Target, the lysozyme inhibitor LprI N-terminal domain-containing protein of Hypericibacter terrae (possibly a single domain): MLVAGLVGGMAAGARAGSSEHDQQYAAWRETYYGANVIEYCGFITDEVKDGFRRKVQFLRAWSGMPAAIEWRIRVWAAVRADYQYLDHSLGGHRTWCQTDGLSAVRSFLAFRQRDMAREAGATE

Starting minibinder, 78 residues: MAKRELTPKQEERVERLMEERNAEIAREVIKAVKALGIGSDEDIEALIKAAADEVFEEAAELMKKMGYDFDEEELNAA

The site lay mainly along a helical stretch of the target, where Trp71, Val75, Trp76, Val79, Tyr83 and Leu86 offered nonpolar surface among the charged Arg72, Arg74, Arg80 and Asp82. The binder met it chiefly with its first two helices. All structures and outcomes were computed, and none was measured experimentally. Replacements were always in the binder, and each design was made from and compared with the incumbent, the best design up to that point.

Design 1 was p.Val29Thr + p.Glu74Ala. Val29, in helix 1, had rested on target Tyr83, and Glu74, in helix 3, on target Pro66 and Ala68. Computed binding went down sharply, and the complex could not be modelled reliably. A hydroxyl in a nonpolar contact or the shortened side chain in helix 3 could have been responsible.

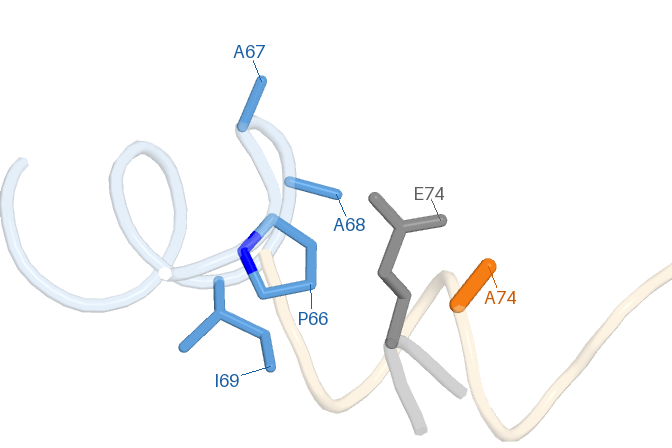
p.Glu74Ala overlaid on the incumbent's pose near target Pro66, Ala68 and Ile69, with the old side chain gray, the new one orange and target residues blue. Here and below, any dashes link polar atoms that lie close in one sampled model; the text goes by what most predictions agree on, which may be fewer bonds.

In design 2, p.Val55Met + p.Phe56Asn altered neighbors in helix 2. Val55 had touched target Val75, while Phe56 had lain against target Ala68, Trp71 and Arg72. The calculation strongly disfavored the pair and gave no dependable placement. Asparagine probably could not reproduce the ring's broad nonpolar contact, although the longer methionine may also have interfered.

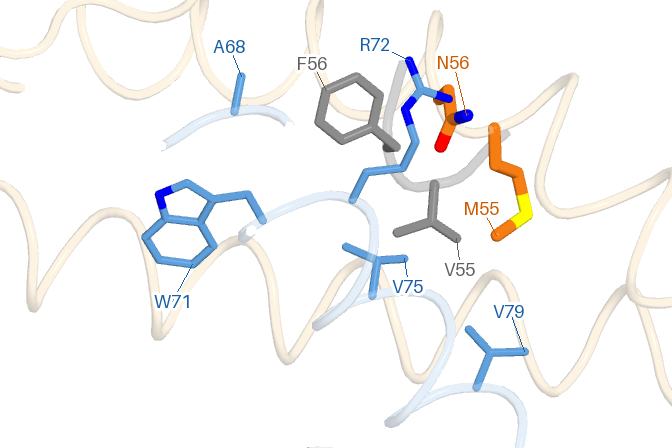
p.Val55Met + p.Phe56Asn on the incumbent's pose, with target Ala68, Trp71, Arg72 and Val75.

Design 3, p.Ile48Leu + p.Phe56Leu, changed the same phenylalanine and a helix 2 isoleucine that had met target Arg80 and Tyr83. It was a poorer predicted binder. Leu48 kept both partners, and Leu56 reached Trp71 and Arg72 but not Ala68. Elsewhere, the salt bridge from binder Glu15 to target Arg74 was lost, and binder Lys49 approached the like-charged target Arg29. Nonpolar character alone seemed insufficient, with shape mattering at one or both positions.

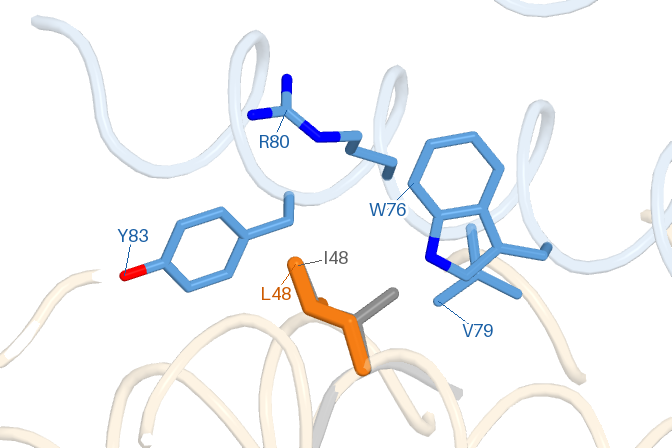
p.Ile48Leu beside target Trp76, Arg80 and Tyr83, with the earlier binder superimposed on the new pose.

Design 4 carried p.Glu11Met + p.Ile25Val, both in helix 1, where Glu11 had contacted target Trp71 and Ile25 target Val79. Predicted binding was improved, and this design became the incumbent. Both new residues kept those partners, while binder Glu45 gained a hydrogen bond to target Trp76 and binder Glu57 a salt bridge to target Arg72. Methionine plausibly suited the indole better than a carboxylate had, but the smaller valine may have shared the credit.

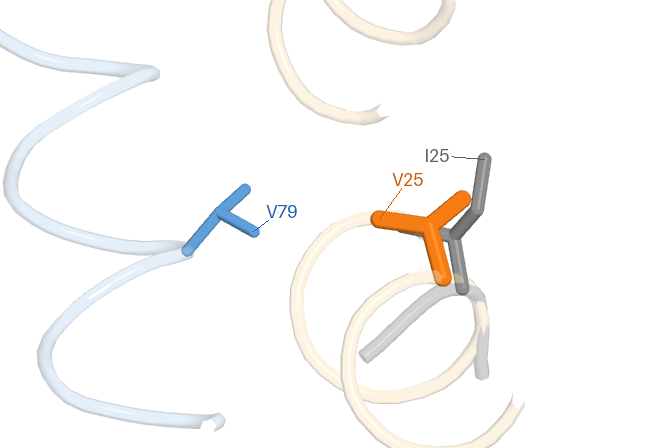
p.Ile25Val beside target Val79, with the earlier binder superimposed on the new pose.

Design 5 introduced p.Ala52Leu + p.Phe56Arg into helix 2. Ala52 had nestled among target Val75, Trp76 and Val79, and Phe56 against target Trp71 and Arg72. These replacements were expected to reduce affinity greatly, and no credible complex emerged. Leucine may have overfilled the space around the alanine's methyl group, and arginine would have put positive charge beside Arg72.

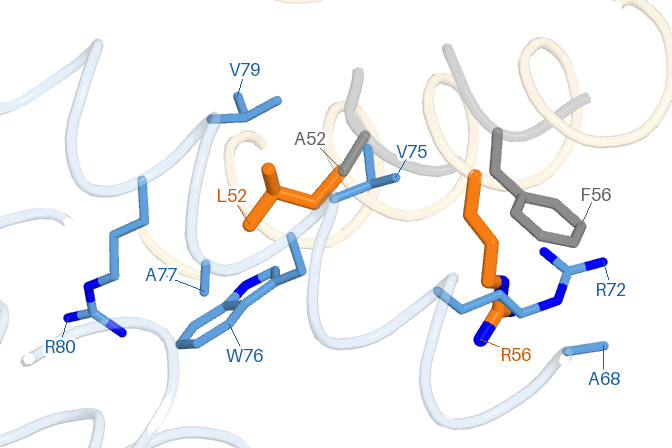
p.Ala52Leu + p.Phe56Arg on the incumbent's pose, with target Arg72, Val75, Trp76 and Val79.

In design 6, p.Glu15Arg + p.Glu42Asn, the helix 1 residue Glu15 had only grazed target Arg74, and Glu42 in helix 2 had lacked a consistent partner. Computed binding fell steeply. The binder adopted a different pose, in which neither new residue held a contact. Repulsion from Arg74 was a possible cause, as was the loss of negative charge near an arginine-rich site.

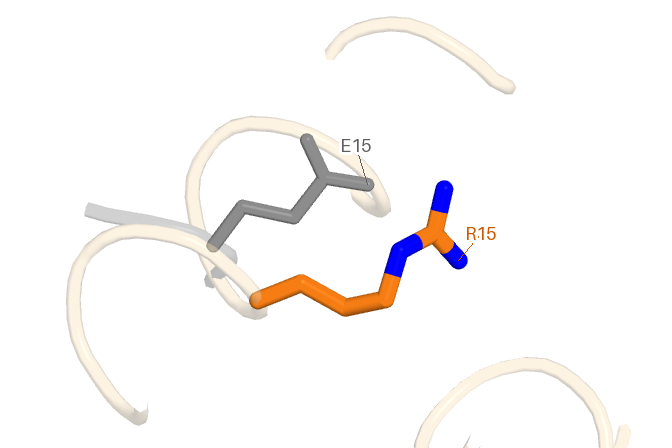
p.Glu15Arg, with the earlier binder superimposed on the new pose and no target residue near enough to show.

Design 7 was p.Met11Leu + p.Asn22Ala. In helix 1, Met11 had lain on target Trp71 and Asn22 on target Val79. The calculation favored this design, which became the incumbent. Leu11 stayed on Trp71, and Ala22 touched Ala78 as well as Val79. Binder Glu45 gave up target Trp76 and packed against target Arg80. A small, helix-favoring alanine probably matched its nonpolar patch better than an amide, though its effect was not separated from that of leucine.

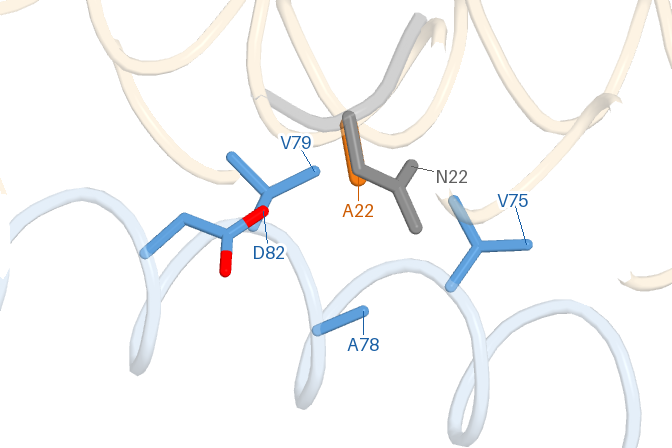
p.Asn22Ala with target Val75, Ala78, Val79 and Asp82.

Design 8, p.Glu19Tyr + p.Arg27Phe, placed aromatic rings in helix 1. Glu19 had brushed target Asp82, and Arg27 had leaned on target Leu86. Predicted binding was markedly reduced. Tyr19 reached Ala78 and Val79 and hydrogen-bonded to Asp82, while Phe27 met Asp82, Tyr83 and Leu86. However, the pose shifted, binder Ala22 lost its contacts, and the backbone of binder Ala23 no longer bonded to Asp82. The rings apparently gained their contacts at the expense of the helix's close approach.

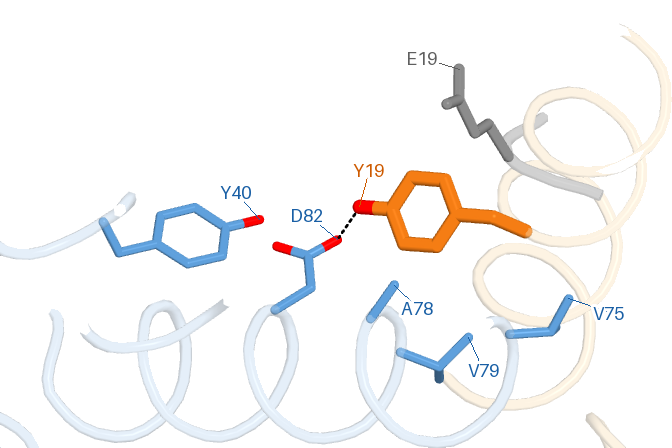
p.Glu19Tyr near target Ala78, Val79 and Asp82, with the earlier binder superimposed on the new pose.

Design 9 combined p.Val25Leu + p.Ile48Trp, at positions that had touched target Val79 and target Arg80 and Tyr83, respectively. It was a much poorer predicted binder, with no trustworthy pose. Both side chains had grown, and the tryptophan in particular may have been too bulky for the space beside Tyr83.

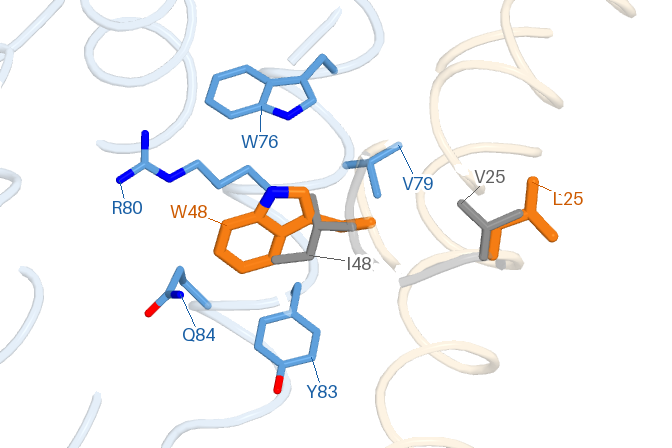
p.Val25Leu + p.Ile48Trp with target Trp76, Val79, Arg80 and Tyr83.

Design 10 was p.Glu15Asn + p.Ile44Leu. In the incumbent, Glu15 had touched target Trp71 and formed a salt bridge with target Arg74, and Ile44 in helix 2 had met target Tyr83. Predicted binding was essentially unchanged, so the incumbent stayed. Asn15 hydrogen-bonded to Arg74 and Leu44 remained on Tyr83, suggesting that a neutral acceptor could stand in for the charge and that position 44 tolerated another aliphatic shape.

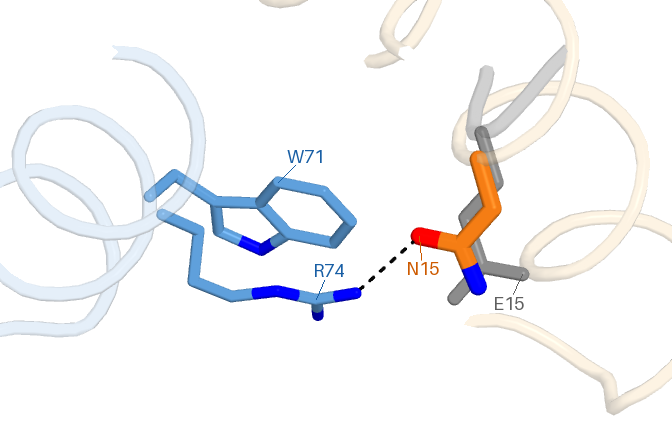
p.Glu15Asn with target Trp71 and Arg74.

In design 11, p.Val33Tyr + p.Ala52Pro replaced a helix 1 valine that had skimmed target Tyr83 and the alanine amid target Val75, Trp76 and Val79. Computed binding dropped heavily, and the binder's position was left uncertain. Proline, which lacks a backbone amide hydrogen, probably distorted helix 2, although crowding by the tyrosine was not excluded.

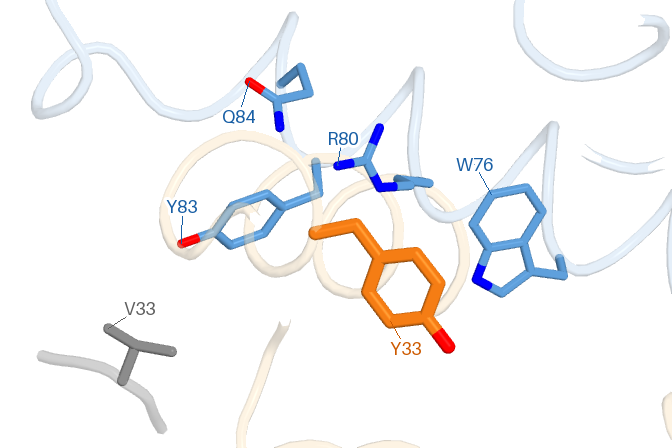
p.Val33Tyr on the incumbent's pose, with target Trp76, Arg80, Tyr83 and Gln84.

Design 12, p.Ala52Ser + p.Phe56Pro, changed that alanine again, along with the phenylalanine that had covered target Ala68, Trp71 and Arg72. The pair was strongly disfavored by the calculation. In a different pose, Ser52 lay against Trp71, Arg72 and Val75, with a backbone hydrogen bond to Trp71, while Pro56 kept only Trp71. Losing the ring and straining the helix could have sufficed, so the cost of serine remained unknown.

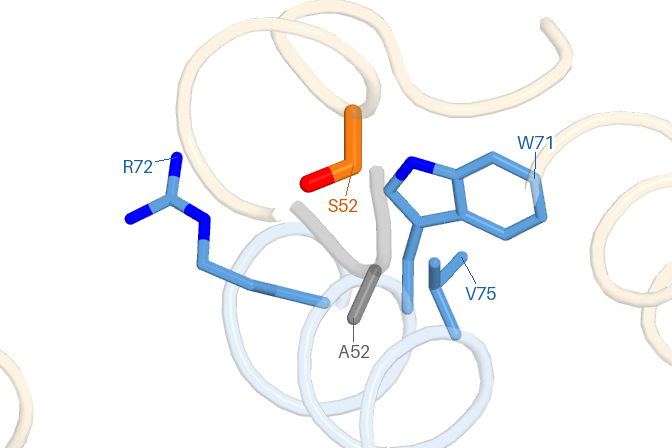
p.Ala52Ser near target Trp71, Arg72 and Val75, with the earlier binder superimposed on the new pose.

Design 13 carried p.Arg27Asn + p.Asp43Ala. Arg27 had rested on target Leu86, whereas Asp43 in helix 2 had made no lasting contact. A large loss of affinity was predicted. The binder docked differently, and neither new residue engaged the target consistently. Asparagine lacked the long aliphatic stem that could cover Leu86, but this modest contact did not readily explain so large an effect.

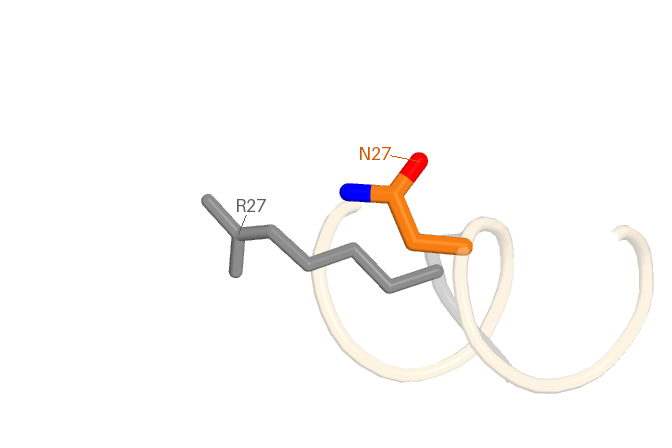
p.Arg27Asn, with the earlier binder superimposed on the new pose and no target residue within drawing range.

Design 14 was p.Glu15Asn + p.Ala52Val, replacing the glutamate beside target Trp71 and Arg74 and the alanine facing target Val75, Trp76 and Val79. Computed binding went far down, and no reliable arrangement was found. Because Asn15 had been tolerated in design 10, albeit alongside Leu44, valine was the likely cause. Its branched side chain may have been too wide for the space, and it is also less suited to a helix.

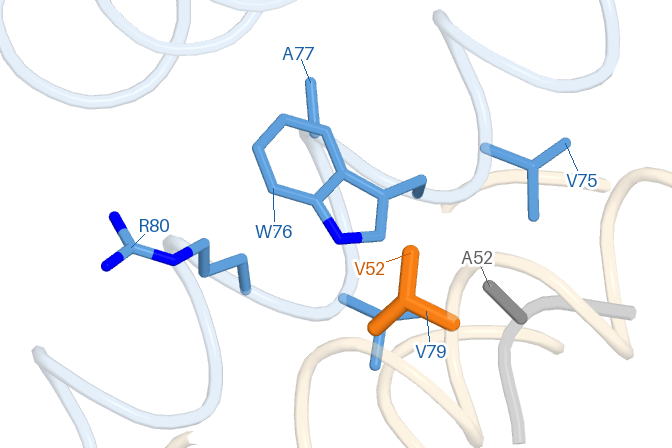
p.Ala52Val on the incumbent's pose, with target Val75, Trp76, Val79 and Arg80.

In design 15, p.Ala22Leu + p.Phe56Asn, Ala22 had sat against target Ala78 and Val79, and Phe56 against target Ala68, Trp71 and Arg72. The result was a far poorer predicted binder without a well-defined pose. Asn56 had accompanied a similar loss in design 2, so it may have been enough here, and crowding by Leu22 remained only a possibility.

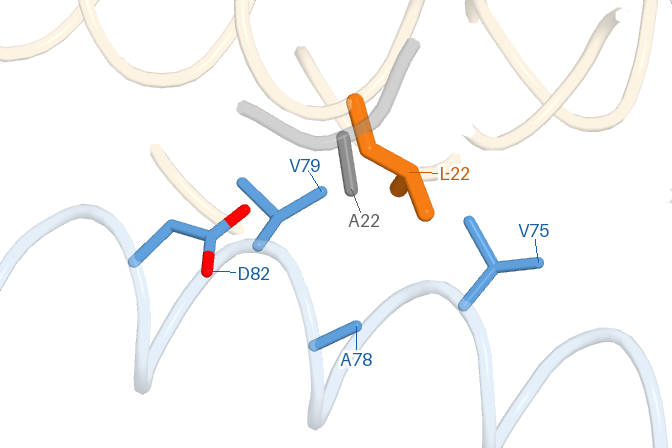
p.Ala22Leu with target Val75, Ala78, Val79 and Asp82.

Design 16, p.Val25Leu + p.Val33Leu, lengthened the helix 1 valines that had touched target Val79 and, marginally, target Tyr83. Predicted binding was reduced. Leu33 packed on Tyr83, but Leu25 had no stable partner, and binder Ala52 also lost Val79. Coverage of Val79 seemed to matter more than added contact at the edge of the site.

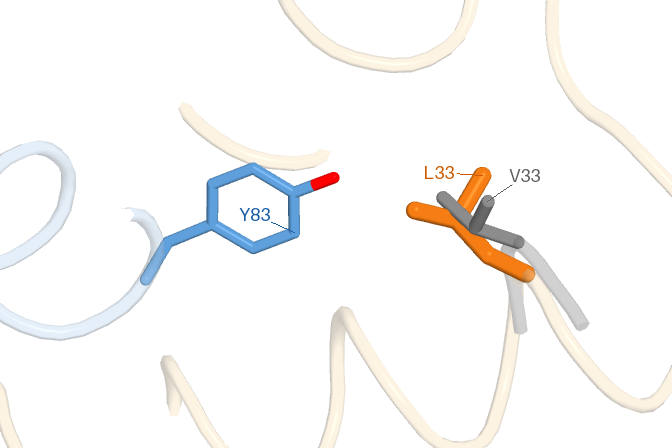
p.Val33Leu with target Tyr83.

Design 17 was p.Met18Phe + p.Asp53Trp. Met18 in helix 1 had spanned target Trp71 and Val75, and Asp53 in helix 2 had formed a salt bridge with target Arg72. The replacements were expected to reduce affinity. Phe18 kept both partners, while Trp53 only packed against Arg72. Binder Lys49 drew near target Arg29, and binder Arg27 left target Leu86. The lost charge pairing was a plausible cause, though the rigid ring at position 18 may have contributed.

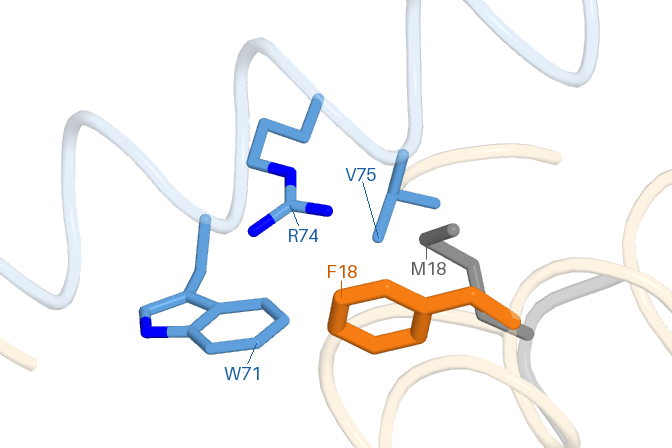
p.Met18Phe with target Trp71, Arg74 and Val75.

The best design overall was design 7, which differed from the start by p.Glu11Leu + p.Asn22Ala + p.Ile25Val. It was a far better predicted binder than the starting design, and its interface was modelled with confidence.

Final sequence: MAKRELTPKQLERVERLMEERAAEVAREVIKAVKALGIGSDEDIEALIKAAADEVFEEAAELMKKMGYDFDEEELNAA

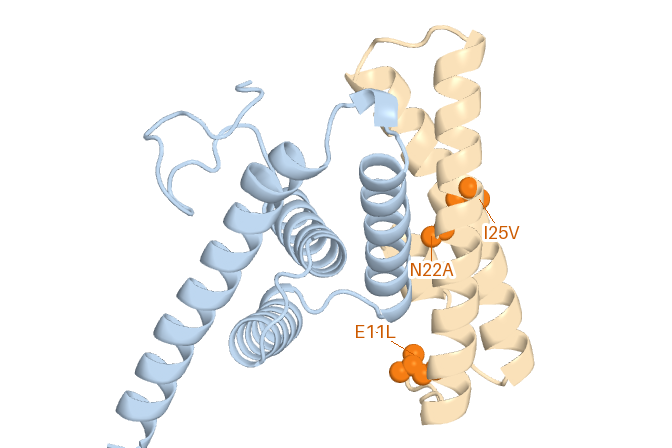
The whole final complex, with the target pale blue, the binder pale orange and the side chains that differ from the start as orange spheres.

With the caveat that replacements always came in pairs, the predictions favored a close nonpolar fit along the target helix. Target Trp71 was best served by an aliphatic residue at binder position 11, together with Met18 and the aromatic Phe56, which was never replaced without a predicted loss. Around target Val75, Ala78 and Val79, small side chains were favored: alanine at binder positions 22 and 52, and valine at 25. Target Tyr83 was covered by binder Val29, Ile30, Ile44 and Ile48, with leucine tolerated at 44, and target Leu86 by binder Arg27 and Ile30.

At the rim, the favored design paired binder Glu15, Glu45 and Asp53 with target Arg74, Arg80 and Arg72, respectively, although asparagine appeared adequate at 15. The predictions argued against proline in helix 2, bulk at position 52, positive charge beside the target's arginines, and large rings that displaced helix 1.